User: The target is a STAS/SEC14 domain-containing protein from Aquaspirillaceae: MISIQHRPYGLDVALFGTFTVDDFRAFETAVLAHAGQEGGVNVLLNLTGLLDFTVDMVLEELRFIREHQQDFGRVAIVSPEGWVSLAAHIAGLLSHTNSEYFDTPEDALTWVSGQ

The starting nanobody, numbered sequentially, is: QVQLVETGGGLVQAGGSLRLSCAASGRTFDSLLMAWFRQAPGTEREFVALIFVYGFTQYADSVKGRFVISRDNDKNMAYLQMNSLKSEDTAIYYCGASKHFRINGPYRPEVYDYWGQGTQVTVSS

Computed backbone of the complex, before any changes:
Amino acid sequence: MISIQHRPYGLDVALFGTFTVDDFRAFETAVLAHAGQEGGVNVLLNLTGLLDFTVDMVLEELRFIREHQQDFGRVAIVSPEGWVSLAAHIAGLLSHTNSEYFDTPEDALTWVSGQ
Amino acid sequence: QVQLVETGGGLVQAGGSLRLSCAASGRTFDSLLMAWFRQAPGTEREFVALIFVYGFTQYADSVKGRFVISRDNDKNMAYLQMNSLKSEDTAIYYCGASKHFRINGPYRPEVYDYWGQGTQVTVSS
């Protein structure tokens, strides 16, 4: 499931439960609403409630990120507990983005909104 | 609708190497998380390694630096290169696959949807 809120800094996004292709399409639509904006859209991505995701969603995610890298500004990631095993996956996925990892939503918000 | 067949098991001396192969049937191989598990007599099936469609990998601590998981999406194949083999690596090795990645549980066999029949690896001293 996905929750998306529009904030002055950009998108406030939370993933929880199972993240599916349909959930990704909602995120895709929100990012594309900012297409052409200079500096791209900033995103706070809260993963602390995420339990699993479908592998077919990953294919859509890869295609979208390859085509739209310049549509992202700062990406602040709040990681789920115990996700260290995923760190290389997410780092590889976001390798060409201005992204940072945070333990708390408060620190992520300060960073993503501080510019 | 996915069938998995392991090959490449056998008898090998300690310190040797062996490469396991897992052939997958079906058109959705690139939508599968692929993994290797192993089971020694009297134990539970234990996680060895996993690989995502785009090459993200994870290893059990007991095999890190010795084993390498890989995949060839064009051939619908997954592989496990096992180097510096030890007697404690003796087990039946199973190829598993899932349409889901469980963030807090990808190491548990019950979250995998498809399994092969297994291939025996025996490491002699």

All structures and binding effects here are predicted, not measured.

In the binder's CDR3, R102 forms a salt bridge with target D52, while I103 contacts target L50, F53 and L86 and pairs backbones with L51. Is R102Y plus I103L affinity-enhancing, affinity-reducing or affinity-neutral?

Expert: Affinity-neutral, as predicted, so the parent stays. Y102 touches target D52 without the salt bridge, and L103 keeps isoleucine's contacts and adds W83. Either both mutations are tolerated or their effects cancel.

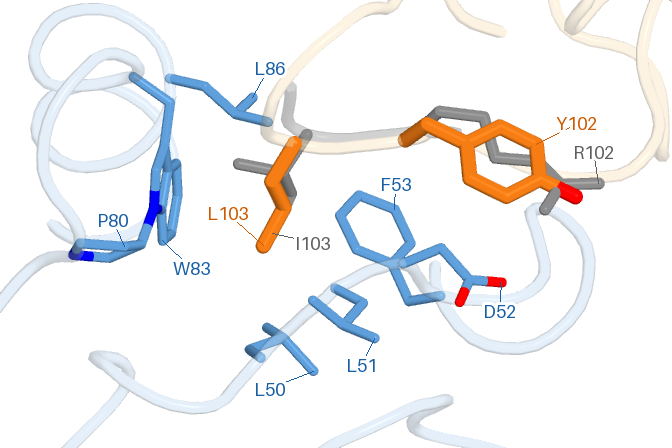
R102Y and I103L beside target D52, W83 and L86, with old side chains gray, new ones orange and target residues blue. The close-ups each come from a single predicted structure, whose polar contacts are dashed; a bond that most other predictions lack is treated as absent in the text.

User: Binder Y54, in CDR2, touches target V58 and L62 and hydrogen-bonds to H89. What does Y54F do?

Expert: It impairs predicted binding, and no reliable complex emerges. Phenylalanine lacks only the hydroxyl, suggesting that the bond to target H89 matters.

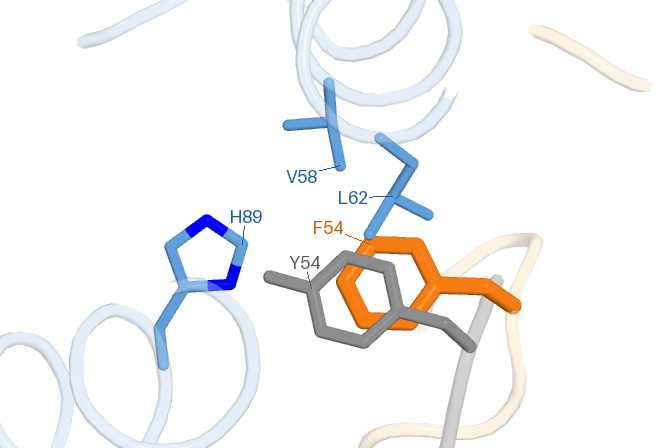
Y54F with target V58, L62 and H89.

User: Binder F56, in CDR2, rests against target S85, L86, A88 and H89. Should I worry about F56V?

Expert: Yes, binding is predicted to worsen. The binder's placement becomes uncertain, perhaps because valine is too short to cover this helix.

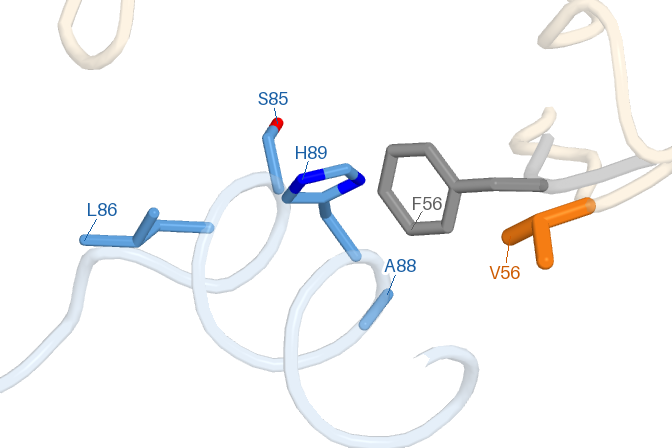
F56V with target S85, L86, A88 and H89.

User: Binder F52 touches target F53 and H89, K99 pairs backbones with target V55, and Y107 has no steady contact. Say we introduce F52L, K99E and Y107G. Gain, loss or no real change?

Expert: A predicted gain, and this variant becomes the parent. L52 shifts to target V55, E99 keeps the backbone bond, and G107 still makes no steady contact. Binder I103 also picks up target D52. No single mutation can take the credit.

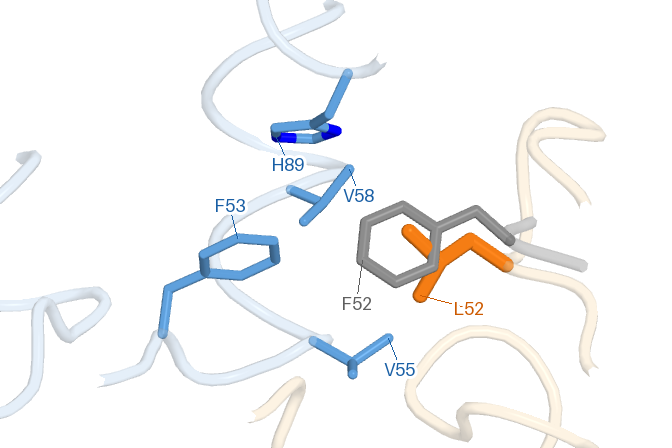
F52L with target F53, V55, V58 and H89.

User: Binder I103 now contacts target L50 through F53, W83 and L86, including the backbone bond to L51. How would you categorise I103P?

Expert: Affinity-reducing, by prediction. P103 keeps only target W83 and L86, and binder L52 loses target V55. Proline has no amide hydrogen and constrains the backbone, which probably disrupts pairing with the target's strand.

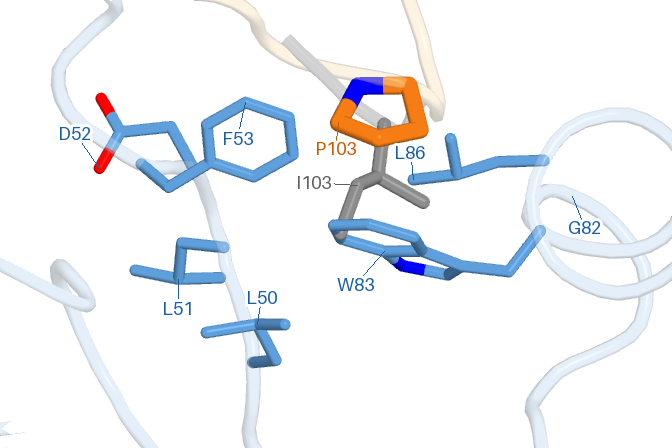
I103P with target L51, F53, W83 and L86.

User: Explain the effect of Y54D, replacing the binder tyrosine that meets target V58, L62 and H89.

Expert: It enhances predicted binding and gives a new parent. D54 retains target V58 and the hydrogen bond to H89, while binder V53 gains target V58. A polar partner for the histidine seems more useful than a ring.

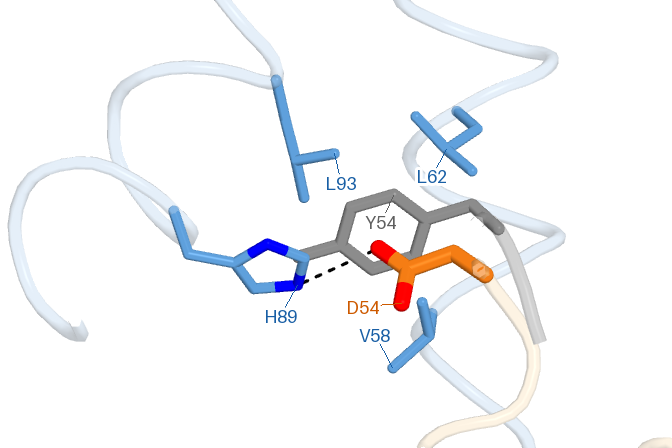
Y54D with target V58, L62 and H89.

User: Binder F56 lies on target L86 and H89, and E99 pairs backbones with target V55. Might F56Q with E99F wreck binding?

Expert: Yes, predicted binding is far worse. Q56 hydrogen-bonds to target H89 but loses L86, and F99 keeps the backbone bond. Binder Q58 gains target S85, but binder D30 and L52 lose contacts. The new hydrogen bonds may not repay lost hydrophobic packing, though E99F could also contribute.

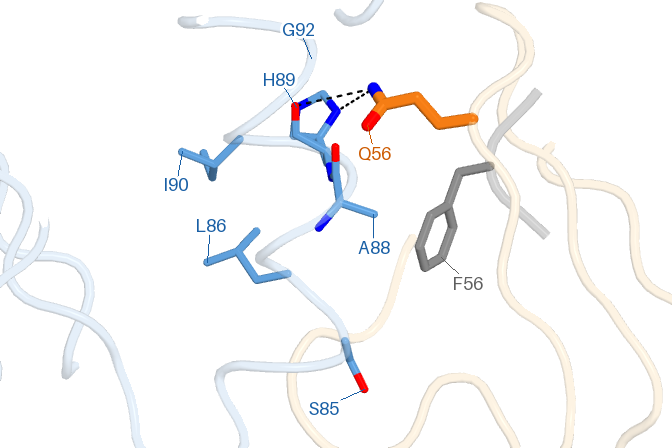
F56Q with target L86 and H89.

User: Binder D54 touches target V58 and hydrogen-bonds to H89. With D54L, do we gain or lose?

Expert: A large predicted loss. Leucine contacts target V58 and L62 but not H89, and binder L52 and V53 each lose some packing. Leucine resembles aspartate in shape, so the missing polar group is the likely cause.

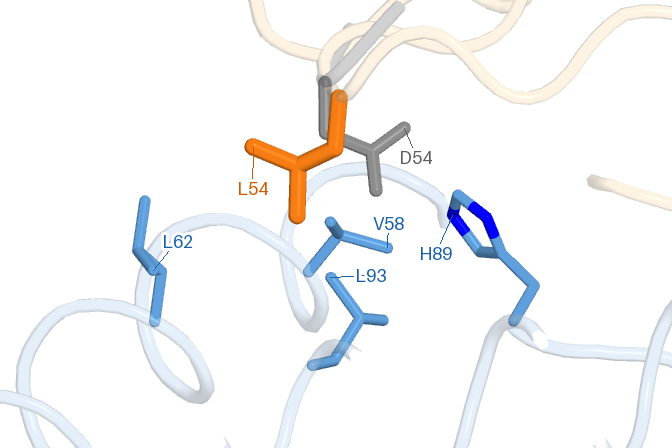
D54L with target V58, L62 and H89.

User: Binder S98 grazes target V55, and H100 brushes target T18 and D52 through V55. Binder F101 contacts target F53 and L86, pairing backbones with F53. Categorise S98R, H100W and F101A together.

Expert: They are predicted to reduce affinity. R98 remains peripheral, W100 leans on target D52, and A101 keeps target F53 and the backbone bond but loses L86. Removing the ring may cost packing, although the three effects cannot be separated.

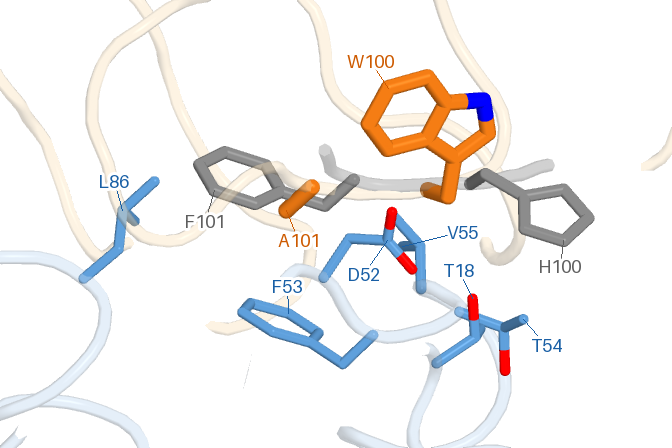
H100W and F101A with target D52, F53 and L86.

User: Binder L32 and L33, in CDR1, only skim target V55, and R102 contacts target D52. What do L32M, L33W and R102K do together?

Expert: They severely impair predicted binding, leaving no dependable pose. Tryptophan is the most drastic substitution, but this variant alone cannot single it out.

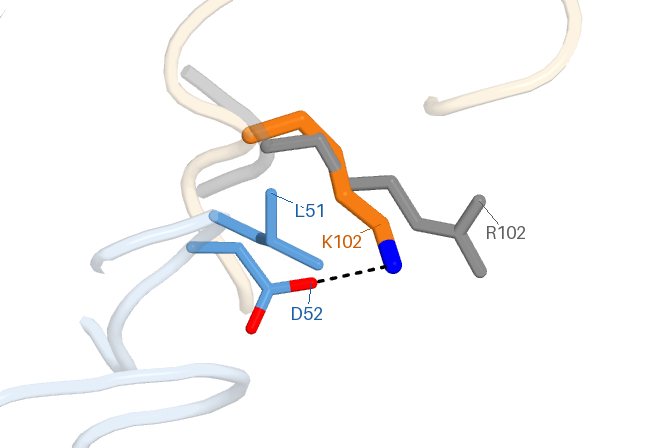
R102K with target L51 and D52.

User: Binder L52 contacts target F53, V55 and V58, and binder V53 contacts target V55, V58 and L59. Is L52Y with V53D a concern?

Expert: Yes, binding is predicted to be much worse, with no credible docking. Extra bulk and a charge probably suit this hydrophobic patch poorly, and either could be responsible.

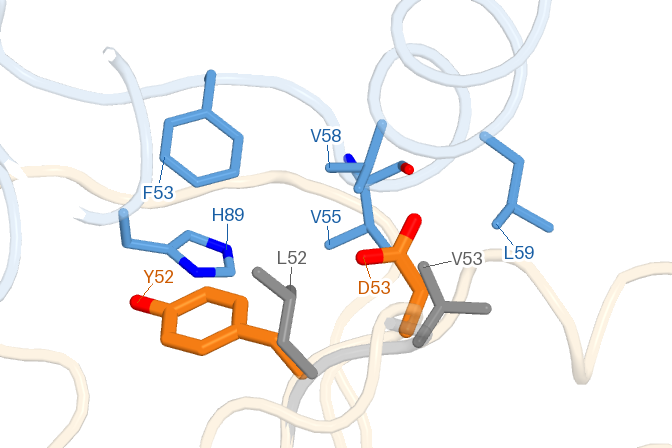
L52Y and V53D, overlaid on the parent's pose, with target F53, V55, V58 and L59.

User: Binder D54 bonds to target H89, E99 to the backbone of V55, and I103 to that of L51 amid hydrophobic contacts. Suppose we combine D54Y, E99I and I103P. Gain or loss?

Expert: A heavy predicted loss. Y54 touches target V58, L62, H89 and L93 without the hydrogen bond, I99 keeps its backbone bond, and P103 retains only target W83. D54Y undoes an earlier gain and I103P is unfavorable alone, so both probably contribute.

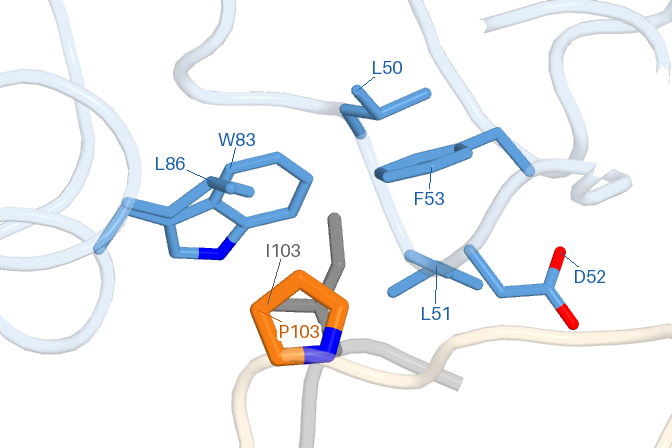
I103P with target L51, F53, W83 and L86.

User: Binder D30, in CDR1, touches target L59, and I103 sits against target L50, L51, F53, W83 and L86. Which category fits D30N with I103M?

Expert: Affinity-enhancing in the predictions, making this the parent. N30 still touches target L59. M103 keeps isoleucine's contacts, reaches target P80 and adds a backbone hydrogen bond to W83. Flexible methionine may fit better, though removing the charge at binder position 30 could also help.

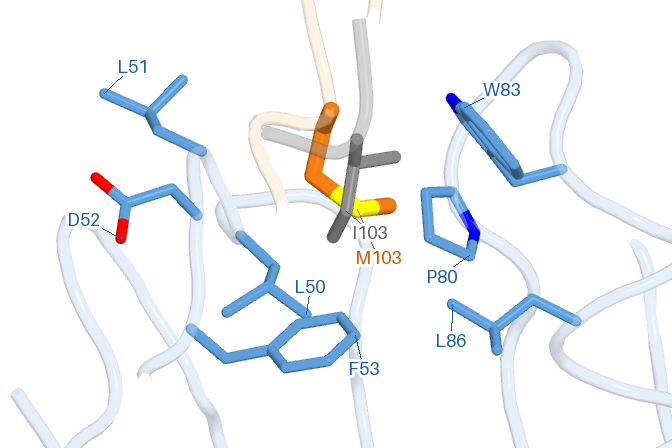
I103M with target L50, F53, P80 and W83.

User: Binder D54 bonds to target H89, S98 grazes target V55, and F101 contacts target F53 and W83. Explain the effect of D54G, S98Y and F101Y.

Expert: They sharply impair predicted binding, and no trustworthy pose remains. Glycine removes the side chain that engages target H89, a plausible cause, but either tyrosine might also crowd the interface.

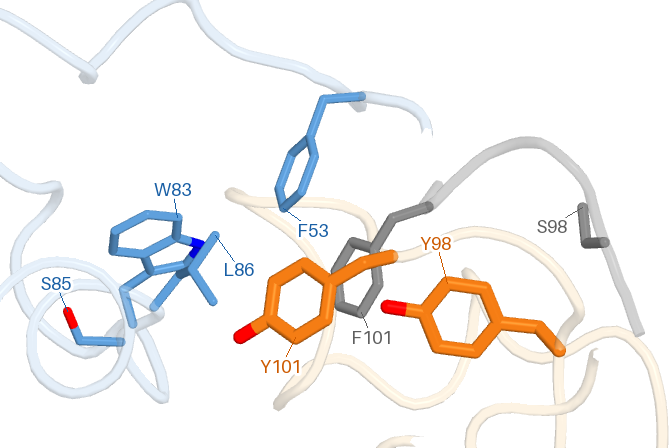
S98Y and F101Y with target F53, W83 and L86.

User: Binder V53 touches target V58 and L59, while F56 covers target W83, S85, L86 and H89. Should V53I with F56L worry me?

Expert: Yes, predicted binding weakens. I53 keeps valine's contacts, but L56 holds only target H89. That suggests the ring's coverage is missed, consistent with F56V.

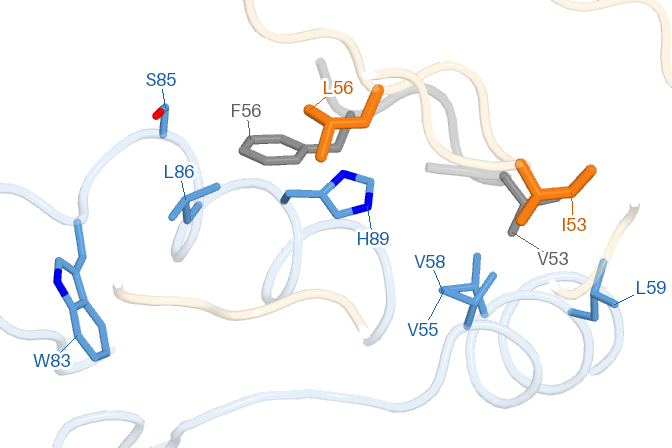
V53I and F56L with target V58, L59, W83 and H89.

User: Binder L33 hardly touches target V55. Say we make L33W alone. Gain, loss or no real change?

Expert: A large predicted loss, with no convincing complex. The parent's contacts don't explain it, though tryptophan may crowd neighboring binder loops. This mutation could account for the earlier result with L32M and R102K.

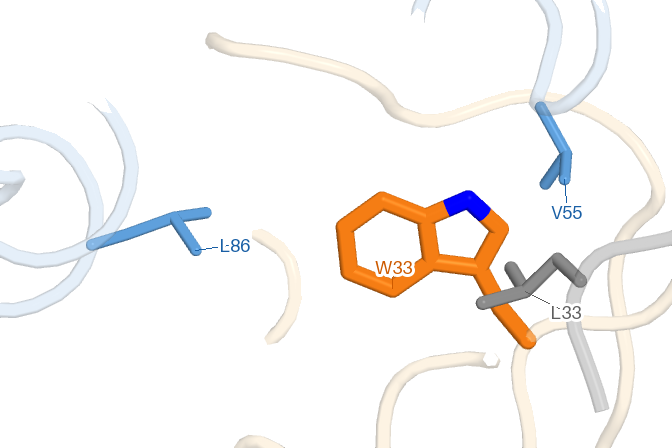
L33W with target V55 and L86.

User: Binder Q58 touches target W83, H100 hydrogen-bonds to target D52, and M103 pairs with target L51 and contacts the surrounding hydrophobic residues. Categorise Q58L, H100R and M103P together.

Expert: Strongly affinity-reducing in the predictions, with no settled pose. Proline again removes the backbone donor at binder position 103, making it the main suspect, though the other mutations are not tested alone.

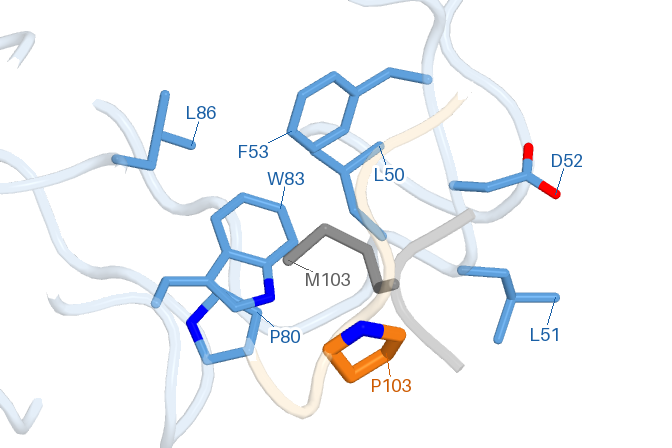
M103P with target L51, F53, P80 and W83.

User: Binder F101 pairs backbones with target F53 and packs against F53 and W83. What does F101N do?

Expert: It greatly impairs predicted binding, and the binder cannot be placed reliably. Asparagine could still make the backbone bond, so the loss probably reflects a polar group replacing a ring among aromatic neighbors.

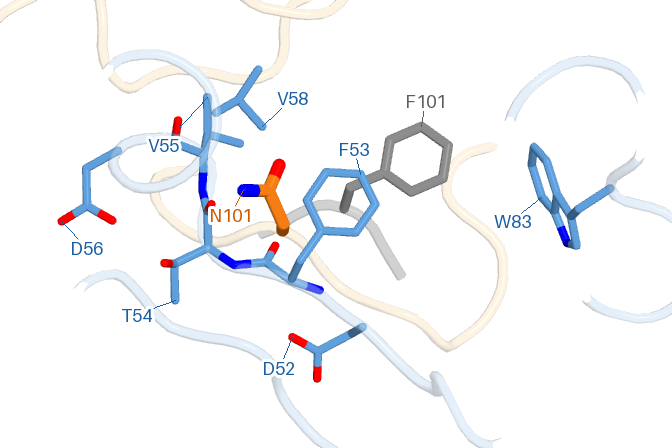
F101N, overlaid on the parent's pose, with target F53 and W83.

User: Which design is best overall, and what does this target want?

Expert: The best carries D30N, F52L, Y54D, K99E, I103M and Y107G. It has a confidently modelled interface and is predicted to bind far better than the start: QVQLVETGGGLVQAGGSLRLSCAASGRTFNSLLMAWFRQAPGTEREFVALILVDGFTQYADSVKGRFVISRDNDKNMAYLQMNSLKSEDTAIYYCGASEHFRMNGPGRPEVYDYWGQGTQVTVSS

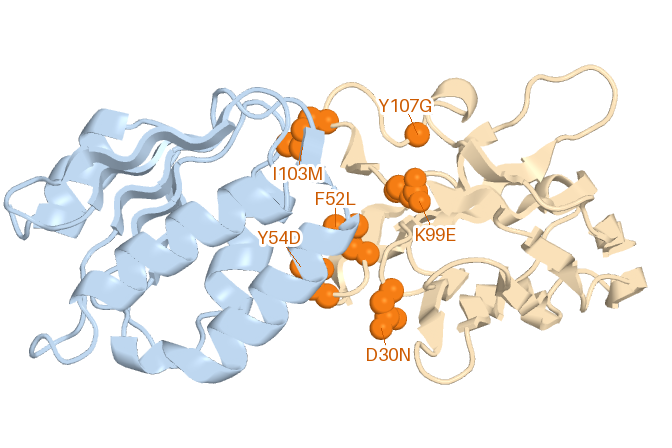
The final complex, with the target pale blue, the binder pale orange and side chains that differ from the start as orange spheres.

The predictions favor a CDR3 whose positions 99, 101 and 103 pair backbones with target V55, F53 and L51. Binder position 101 prefers phenylalanine, and 103 a nonpolar side chain such as methionine, against the target surface around F53 and W83. The salt bridge from binder position 102 appears dispensable.

In CDR2, they favor modest hydrophobic residues at 52 and 53 against target F53, V55, V58 and L59, aspartate at 54 to hydrogen-bond with target H89, and phenylalanine at 56 across target W83 to H89. In the binder, they disfavor proline at 103, tryptophan at 33, nonpolar residues at 54, and smaller or polar replacements for the rings at 56 and 101.